The target is small ribosomal subunit protein bS20: MATHRSAEKRDRQNKKRRARNAAVKSQTKTEIKKVLAAVESKDGESSERALKAAVRVIKKAASKGVYHKNNASRKVSRLTRKVAALKKA

The starting binder is a nanobody: QVQLVETGGGLVQAGGSLRLSCVASGGTDDVFAMGWFRQAPGKERDFVAGILLSDGTTYYQDSVKGRFTISRDNAKNTVYLQMNSLKPEDTAVYYCKALSLDPYDDDAYYSVWGRGTLVTVSS

In silico complex, binder last:
């Protein structure tokens, strides 16, 4: 009985954790999409604003363990280079 | 794989209008932005207009603002470019482009181009 209740508690906590992680991933993807769209449009000011917001969200997601820190660093680096390349044009 | 088909190009007199359509098909669930580029003879492919599909934010090259309008219909994977007050310098092959996230590689995104549609504006 106690072991069965402990398994049920772990299942509920695991479902809650997965839902939070999915929401954080979804928000992160949304901010990345805004950067990419702004860069595609050659809008330097919008690109810089979107980049700052995306970096904050990516780093926060990594601190929550949603992304491995190497994955988060790669995402930030790729986005930063895209925005920098736009400004050199 | 996402596929793009542009229609609506043709020959039009200066001051006239055309409406271009771009239909995306195939693996479209991760398409998050669509837009139009154009390439005039001897020039590089230039951005014209774009739309972020999540919130409808639009972007325009300065030279087309007030004359061109990008929009999407209720069917989600179709975008339009309404081109009004056309000028001879608008003559180009117009290409649709889509941006998609890779559903199997969280670090990947890619773009797909259509075959293009020719717009000729005669003076």

The site is mostly helical and rich in lysine. One stretch of the target runs from K29 to K42, with the small nonpolar patch of L36 and A37 lying beside the acidic E40. A second presents the basic residues R74, K75, R78 and K82. The nanobody meets the first stretch with all three of its binding loops, CDR1 to CDR3, and a framework residue, while CDR3 also reaches the second. Residues are numbered sequentially along each chain, not by an antibody scheme.

All structures and effects on binding here are computed estimates, untested by experiment. Each design is built on the best one so far, the incumbent, and compared with it.

The first design makes the change Y109→A in CDR3, and its predicted affinity comes out ahead of the starting binder's. The tyrosine lies against target L36 and K82, whereas alanine only grazes L36. Nearby, binder D106 gains contact with target K29, and binder D107 loses its salt bridge to K75. These contacts do not readily explain the gain, though the bulky ring may hinder the loop from settling. This design becomes the incumbent.

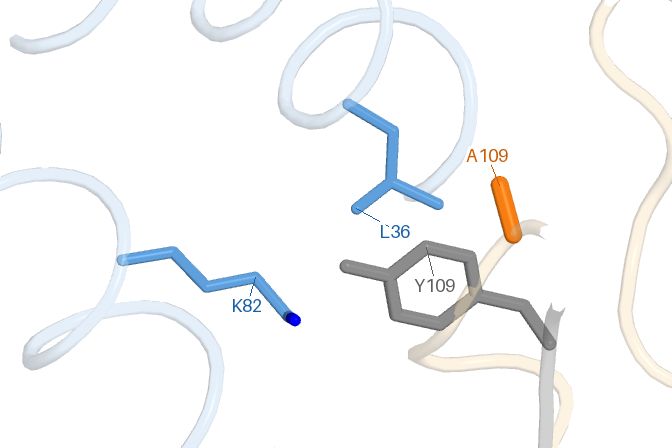
Y109→A beside target L36 and K82, with the old side chain in gray, the new one in orange and target residues in blue. Only one of the repeated predictions is pictured each time, with dashes for its possible hydrogen bonds; the discussion ignores those that don't recur across predictions.

Y59→I + D107→Y probably leaves the binder holding the target far less tightly. In CDR2, Y59 covers target A37, A38 and S41, while isoleucine just brushes A38. In CDR3, position 107 trades contact with target K75 for contact with R78, and gives up a negative charge beside a basic surface. Either change could be responsible, and neither is kept.

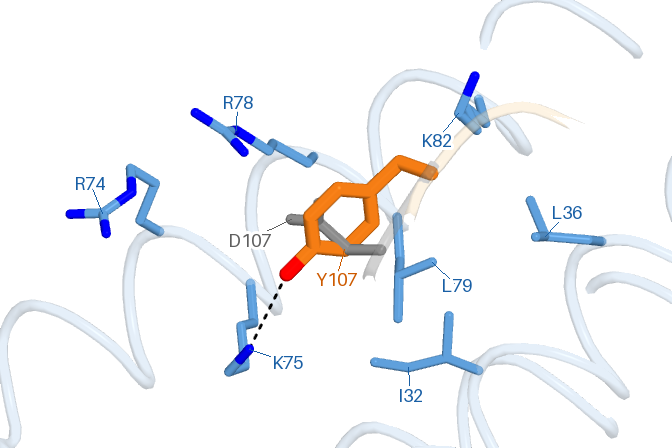
D107→Y among target residues including K75, R78 and L79.

With L52→G + Y59→F + K97→F present, the binder's hold is predicted to loosen greatly. The model cannot place this variant reliably, so only the old contacts can be read. Binder L52 lightly touches target K33, K34 and A37, Y59 covers A37, A38 and S41, and K97 forms a salt bridge with E40. Phenylalanine cannot replace that charge pair, which is one plausible cause among the three changes.

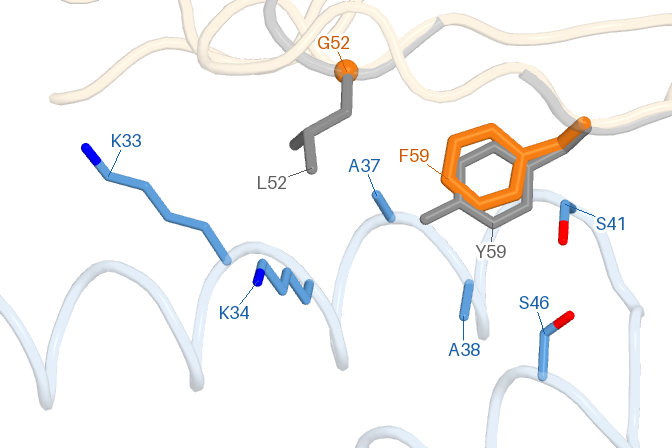
Y59→F and L52→G near target K33, K34, A37, A38 and S41, with the variant laid onto the earlier design's pose.

For L99→R + D106→Y, both in CDR3, the computed verdict is destabilizing for binding. Arginine keeps the leucine's contact with target E40, adding a salt bridge to it and a hydrogen bond to the backbone of L36. Tyrosine at 106 still meets target K29 but forfeits the salt bridge to K75, and binder D107 moves from K75 to R78. The lost hold on K75 may outweigh what the arginine adds.

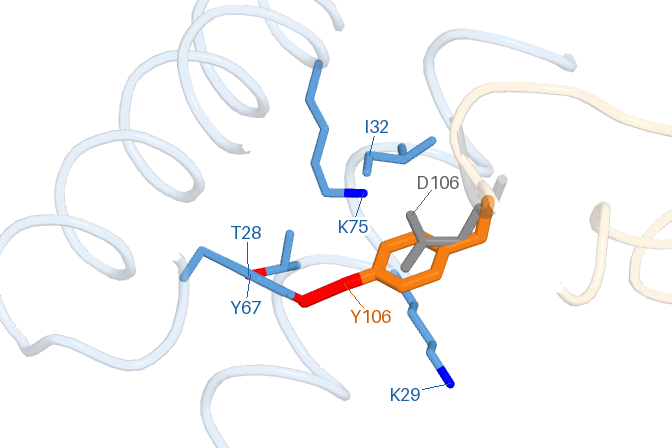
D106→Y near target K29, I32 and K75.

Were the binder to take on L99→W + L101→Q, the expected result would be a large loss of binding. In the incumbent, these CDR3 leucines rest against target E40 and K33 respectively. The variant has no dependable modelled position on the target. Tryptophan may be too bulky, or glutamine too polar for the hydrocarbon stem of a lysine, but the two effects cannot be separated.

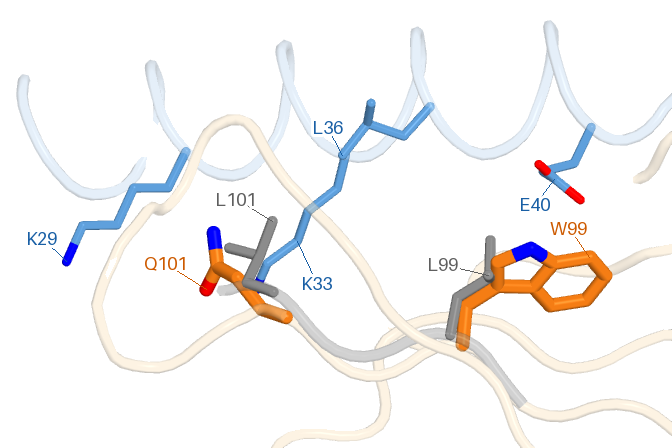
L99→W and L101→Q beside target K29, K33, L36 and E40.

The F32→Y variant, altered in CDR1, is predicted to bind far less strongly than the incumbent. Phenylalanine lies against both K33 and L36 of the target. Tyrosine keeps only K33, and binder D107 also loses contact with target K75. Since the sole difference is a hydroxyl group, the likely lesson is that this nonpolar spot has little tolerance for added polarity or length.

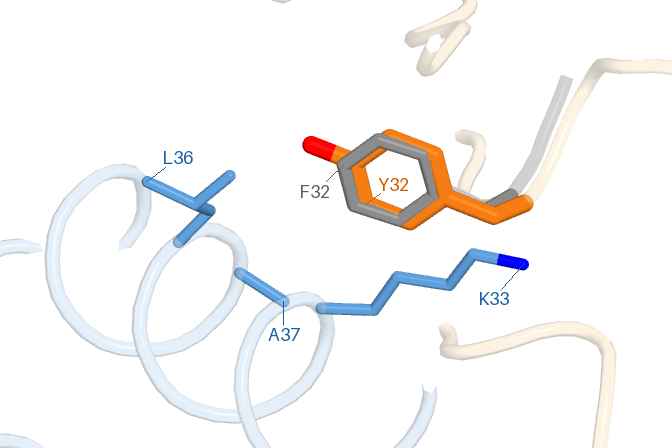
F32→Y beside target K33, L36 and A37.

The computed affinity of F32→I + D107→Y + A109→G falls far behind the incumbent's, and no trustworthy complex emerges. The changes remove the ring that meets target K33 and L36, the aspartate beside K75, and a methyl group that grazes L36. Although blame cannot be assigned, the result is consistent with a need for phenylalanine at binder position 32.

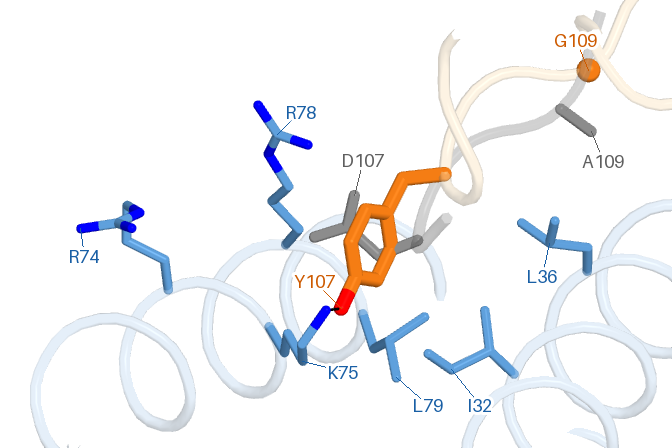
D107→Y and A109→G near target L36, K75, R78 and L79.

D107→T + Y110→V, in CDR3, probably makes the binder grip the target more tightly. Threonine preserves the aspartate's contact with target K75 and adds L79, a leucine that plausibly suits its methyl group. Binder D105 also comes to lie against target R78, while D106 leaves K29. Position 110 makes no lasting contact with either side chain, though it could influence the loop's shape. Both changes pass into the new incumbent.

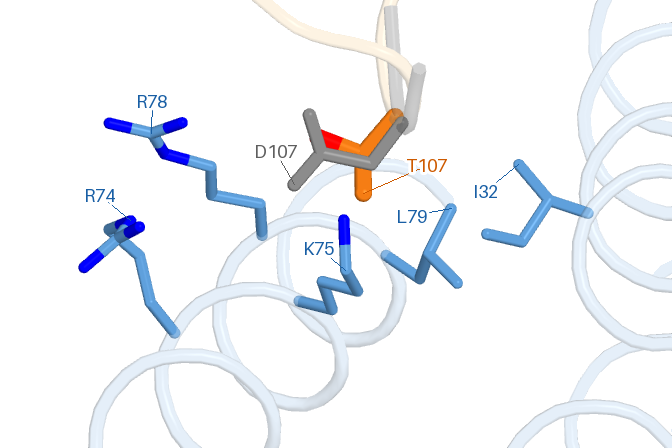
D107→T among target residues including K75, R78 and L79.

With L99→I in place, the binder's hold is predicted to stay about the same. Isoleucine rests against target E40 just as leucine does. The two have the same size and similar nonpolar character, so the position of the branch appears to matter little here. The incumbent keeps its leucine.

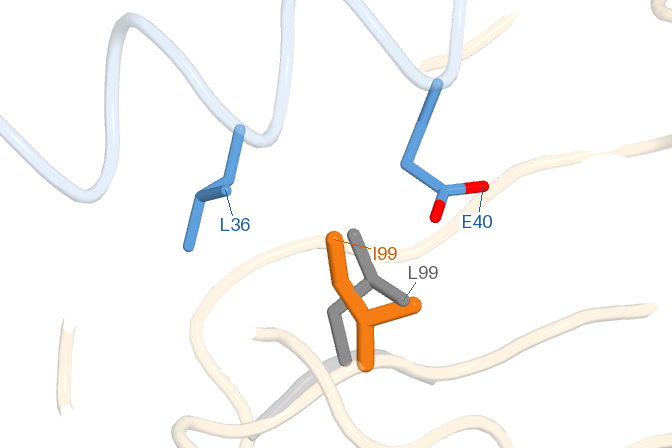
L99→I beside target L36 and E40.

For Y59→F alone, the computed verdict is neutral for binding. Phenylalanine covers the same target residues as tyrosine, A37, A38 and S41, and binder L52 gains contact with A37. The hydroxyl therefore seems dispensable, which suggests that the earlier loss with L52→G + Y59→F + K97→F arose from the other changes. Y59 is retained.

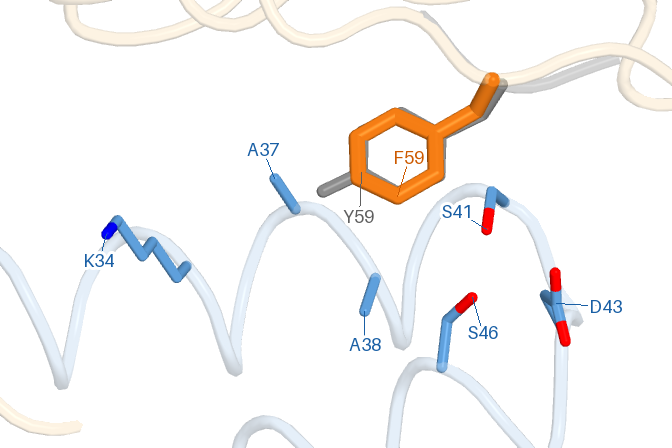
Y59→F over target A37, A38 and S41.

Adopting F32→D + D105→E + D106→Q would be expected to cost the binder much of its affinity. Aspartate at 32 forms a salt bridge with target K33 but abandons L36. Positions 105 and 106 lose their salt bridges to target R78 and K75, making hydrogen bonds that involve backbone atoms instead, and the glutamine lies against R78 and L79.

The whole binder shifts as well. Its D55 pairs with target K34, but its T107 leaves K75 and L79. The new polar contacts apparently do not repay the loss of the established ones.

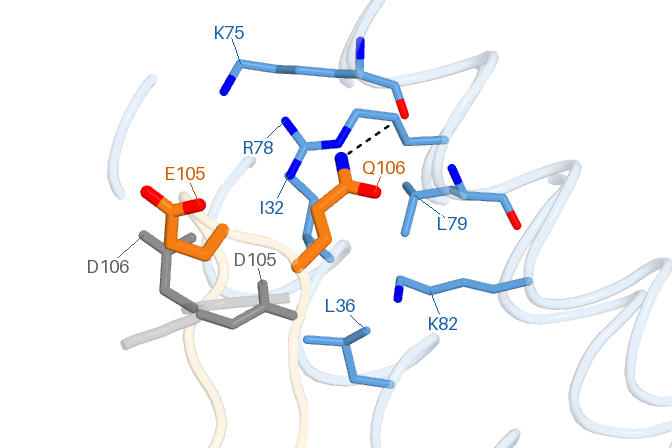
D106→Q and D105→E near target K75, R78, L79 and K82, with the old binder laid onto the new pose.

The L99→R + A108→T variant is predicted to bind about as strongly as the incumbent. Arginine again adds a salt bridge to target E40 and a hydrogen bond to the L36 backbone. Threonine at 108, like alanine, only skims target L36 and K82, and binder F47 gains contact with E40. The cost of taking a charged group out of water may cancel the new bonds. This result also points to D106→Y as the likelier liability in the earlier arginine design. The incumbent is unchanged.

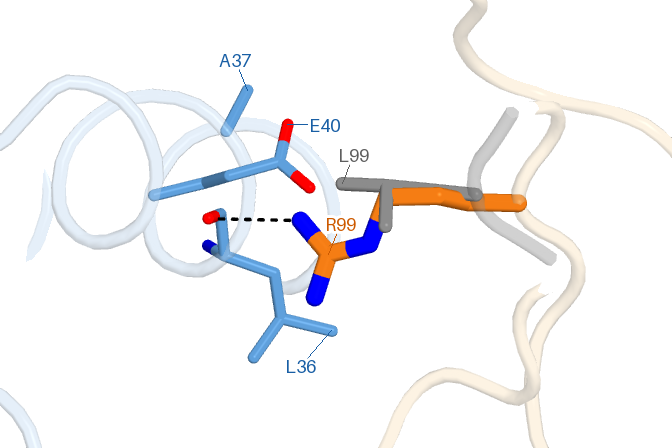
L99→R beside target L36, A37 and E40.

F32→E + L52→W comes out far behind the incumbent in predicted affinity, and the model finds no convincing way to seat it. Glutamate puts a charge where F32 meets target K33 and L36, while tryptophan adds bulk where L52 meets K34. The losses with other replacements of F32 make the glutamate a sufficient suspect, so little can be concluded about the tryptophan.

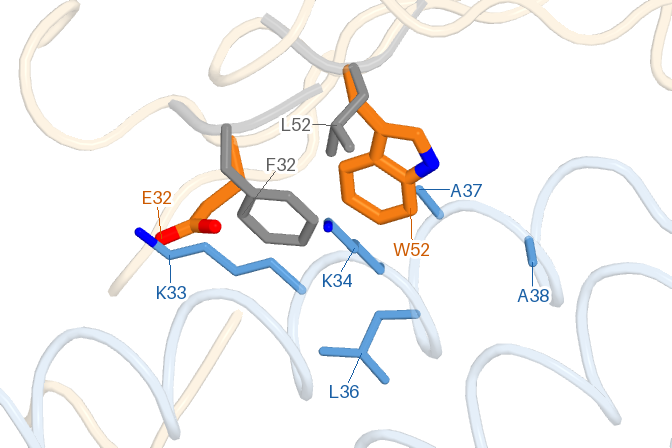
F32→E and L52→W near target K33, K34, L36 and A37, with the variant laid onto the earlier design's pose.

Y59→S + L101→I probably leaves binding about as tight as before. Serine gives up the ring's contacts with target A37 and A38 and only brushes S41. Isoleucine at 101 keeps target K33 but loses K29, and binder L52 moves from K34 to A37, perhaps compensating. Position 59 thus seems less important than its broad contact suggests. Neither change is carried forward.

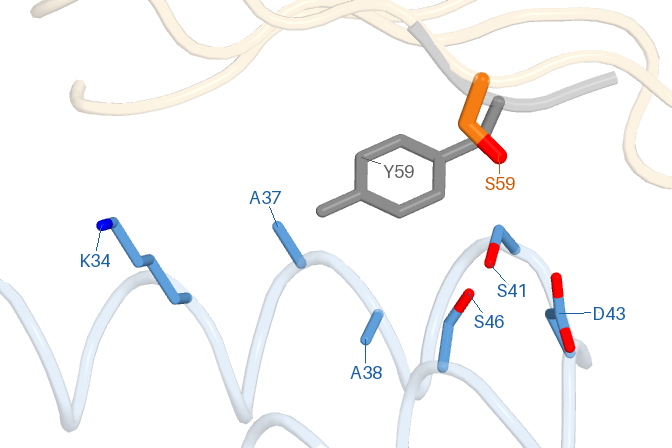
Y59→S near target A37, A38 and S41.

When L101→V + D106→Q + A108→P are present in CDR3, the binder's hold is expected to slacken greatly. The shorter valine loses target K29 and scarcely reaches K33. Glutamine at 106 lies against K29 in place of the salt bridge to K75. Proline loses the alanine's slight contact with target L36 and K82 and may constrain the loop, while binder D105 stops resting against R78. The loss could have several sources, but once more it accompanies removal of D106.

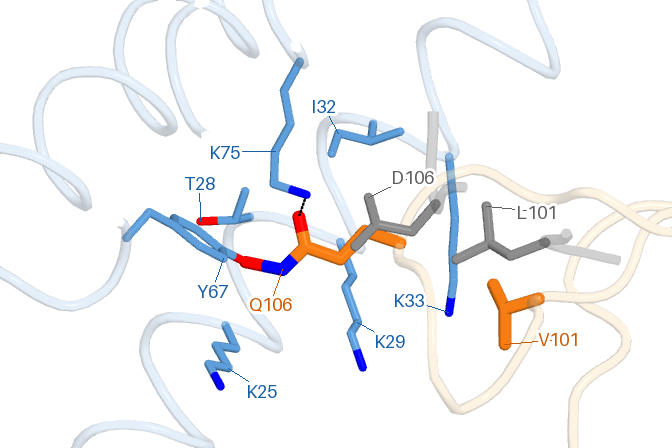
D106→Q and L101→V near target K29, K33 and K75.

For A33→Y + S100→M + A108→T, the computed verdict is stabilizing for binding. In CDR1, A33 hardly reaches target A37, whereas tyrosine lies against A37 and E40 and hydrogen-bonds to S41. Binder F47, L52 and Y59 gain contacts with target K42, A37 and D43 respectively. Position 100 has no persistent contact before or after, and 108 still only skims target L36 and K82. The tyrosine, apparently filling unused space, is the likeliest contributor, although it is not tested alone. All three changes enter the new incumbent.

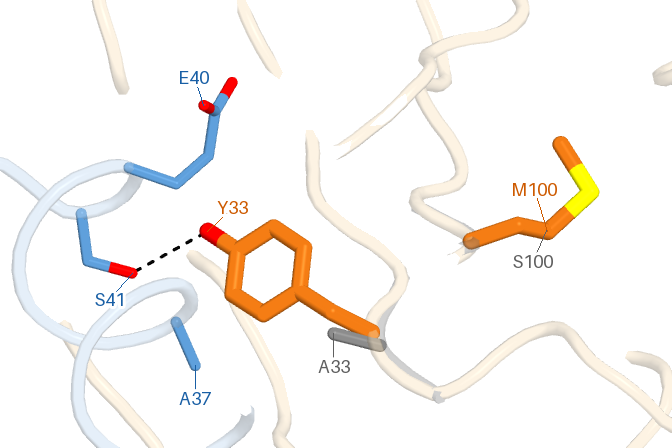
A33→Y and S100→M, with target A37, E40 and S41.

Were the binder to acquire Y33→D + D106→Y, the predicted result would be weaker binding. Aspartate at 33 keeps target A37 but loses E40 and the hydrogen bond to S41, and its charge may be unwelcome near E40. The contacts just gained by binder F47, L52 and Y59 disappear. Tyrosine at 106 lies against target K29 and hydrogen-bonds to it, but gives up the salt bridge to K75. The incumbent stands.

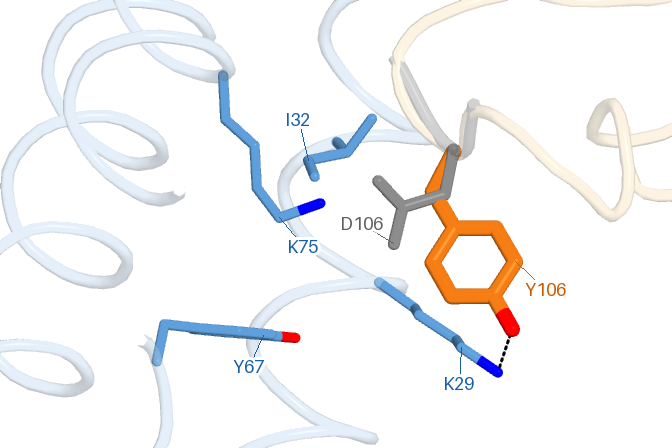
D106→Y near target K29, I32, Y67 and K75.

The best design overall carries A33→Y + S100→M + D107→T + A108→T + Y109→A + Y110→V. It is predicted to bind far better than the starting nanobody, with a confidently modelled interface.

Its sequence is: QVQLVETGGGLVQAGGSLRLSCVASGGTDDVFYMGWFRQAPGKERDFVAGILLSDGTTYYQDSVKGRFTISRDNAKNTVYLQMNSLKPEDTAVYYCKALMLDPYDDTTAVSVWGRGTLVTVSS

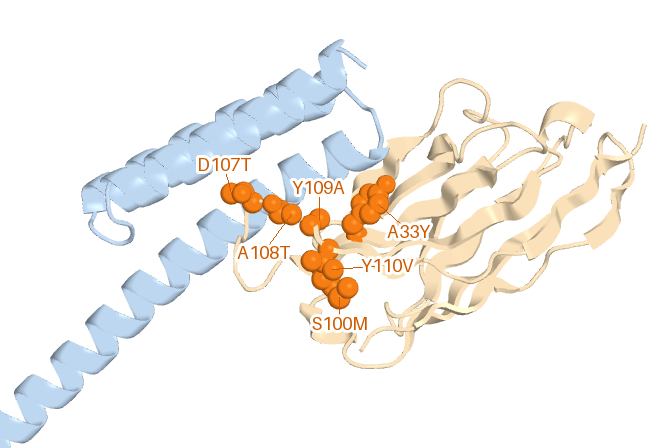
The whole final complex, with the target in pale blue, the binder in pale orange and the side chains that differ from the start as orange spheres.

On this target, the predictions favor a binder that covers the nonpolar patch and pairs with the charges around it. Binder position 32 is best left as phenylalanine against target K33 and L36, since every design replacing it fares far worse, even with tyrosine. Tyrosine is favored at binder position 33, where it spans target A37 and E40 and bonds to S41.

In CDR3, the predictions favor aspartate at 106, paired with target K75. Every design lacking it falls behind, though each carries other changes too. The salt bridges from binder D105 to target R78 and from binder K97 to target E40 also seem worth keeping, on thinner evidence. Small side chains are favored at binder positions 107 and 109, with threonine against target K75 and L79 at the former and alanine at the latter.

Binder positions 59, 99 and 101 allow some latitude: phenylalanine or serine at 59, isoleucine or arginine at 99, and isoleucine at 101 all appear in designs of unchanged predicted affinity. The changes to avoid are those that uncover target L36 at binder position 32, put tyrosine at 107, or trade an established salt bridge for hydrogen bonds.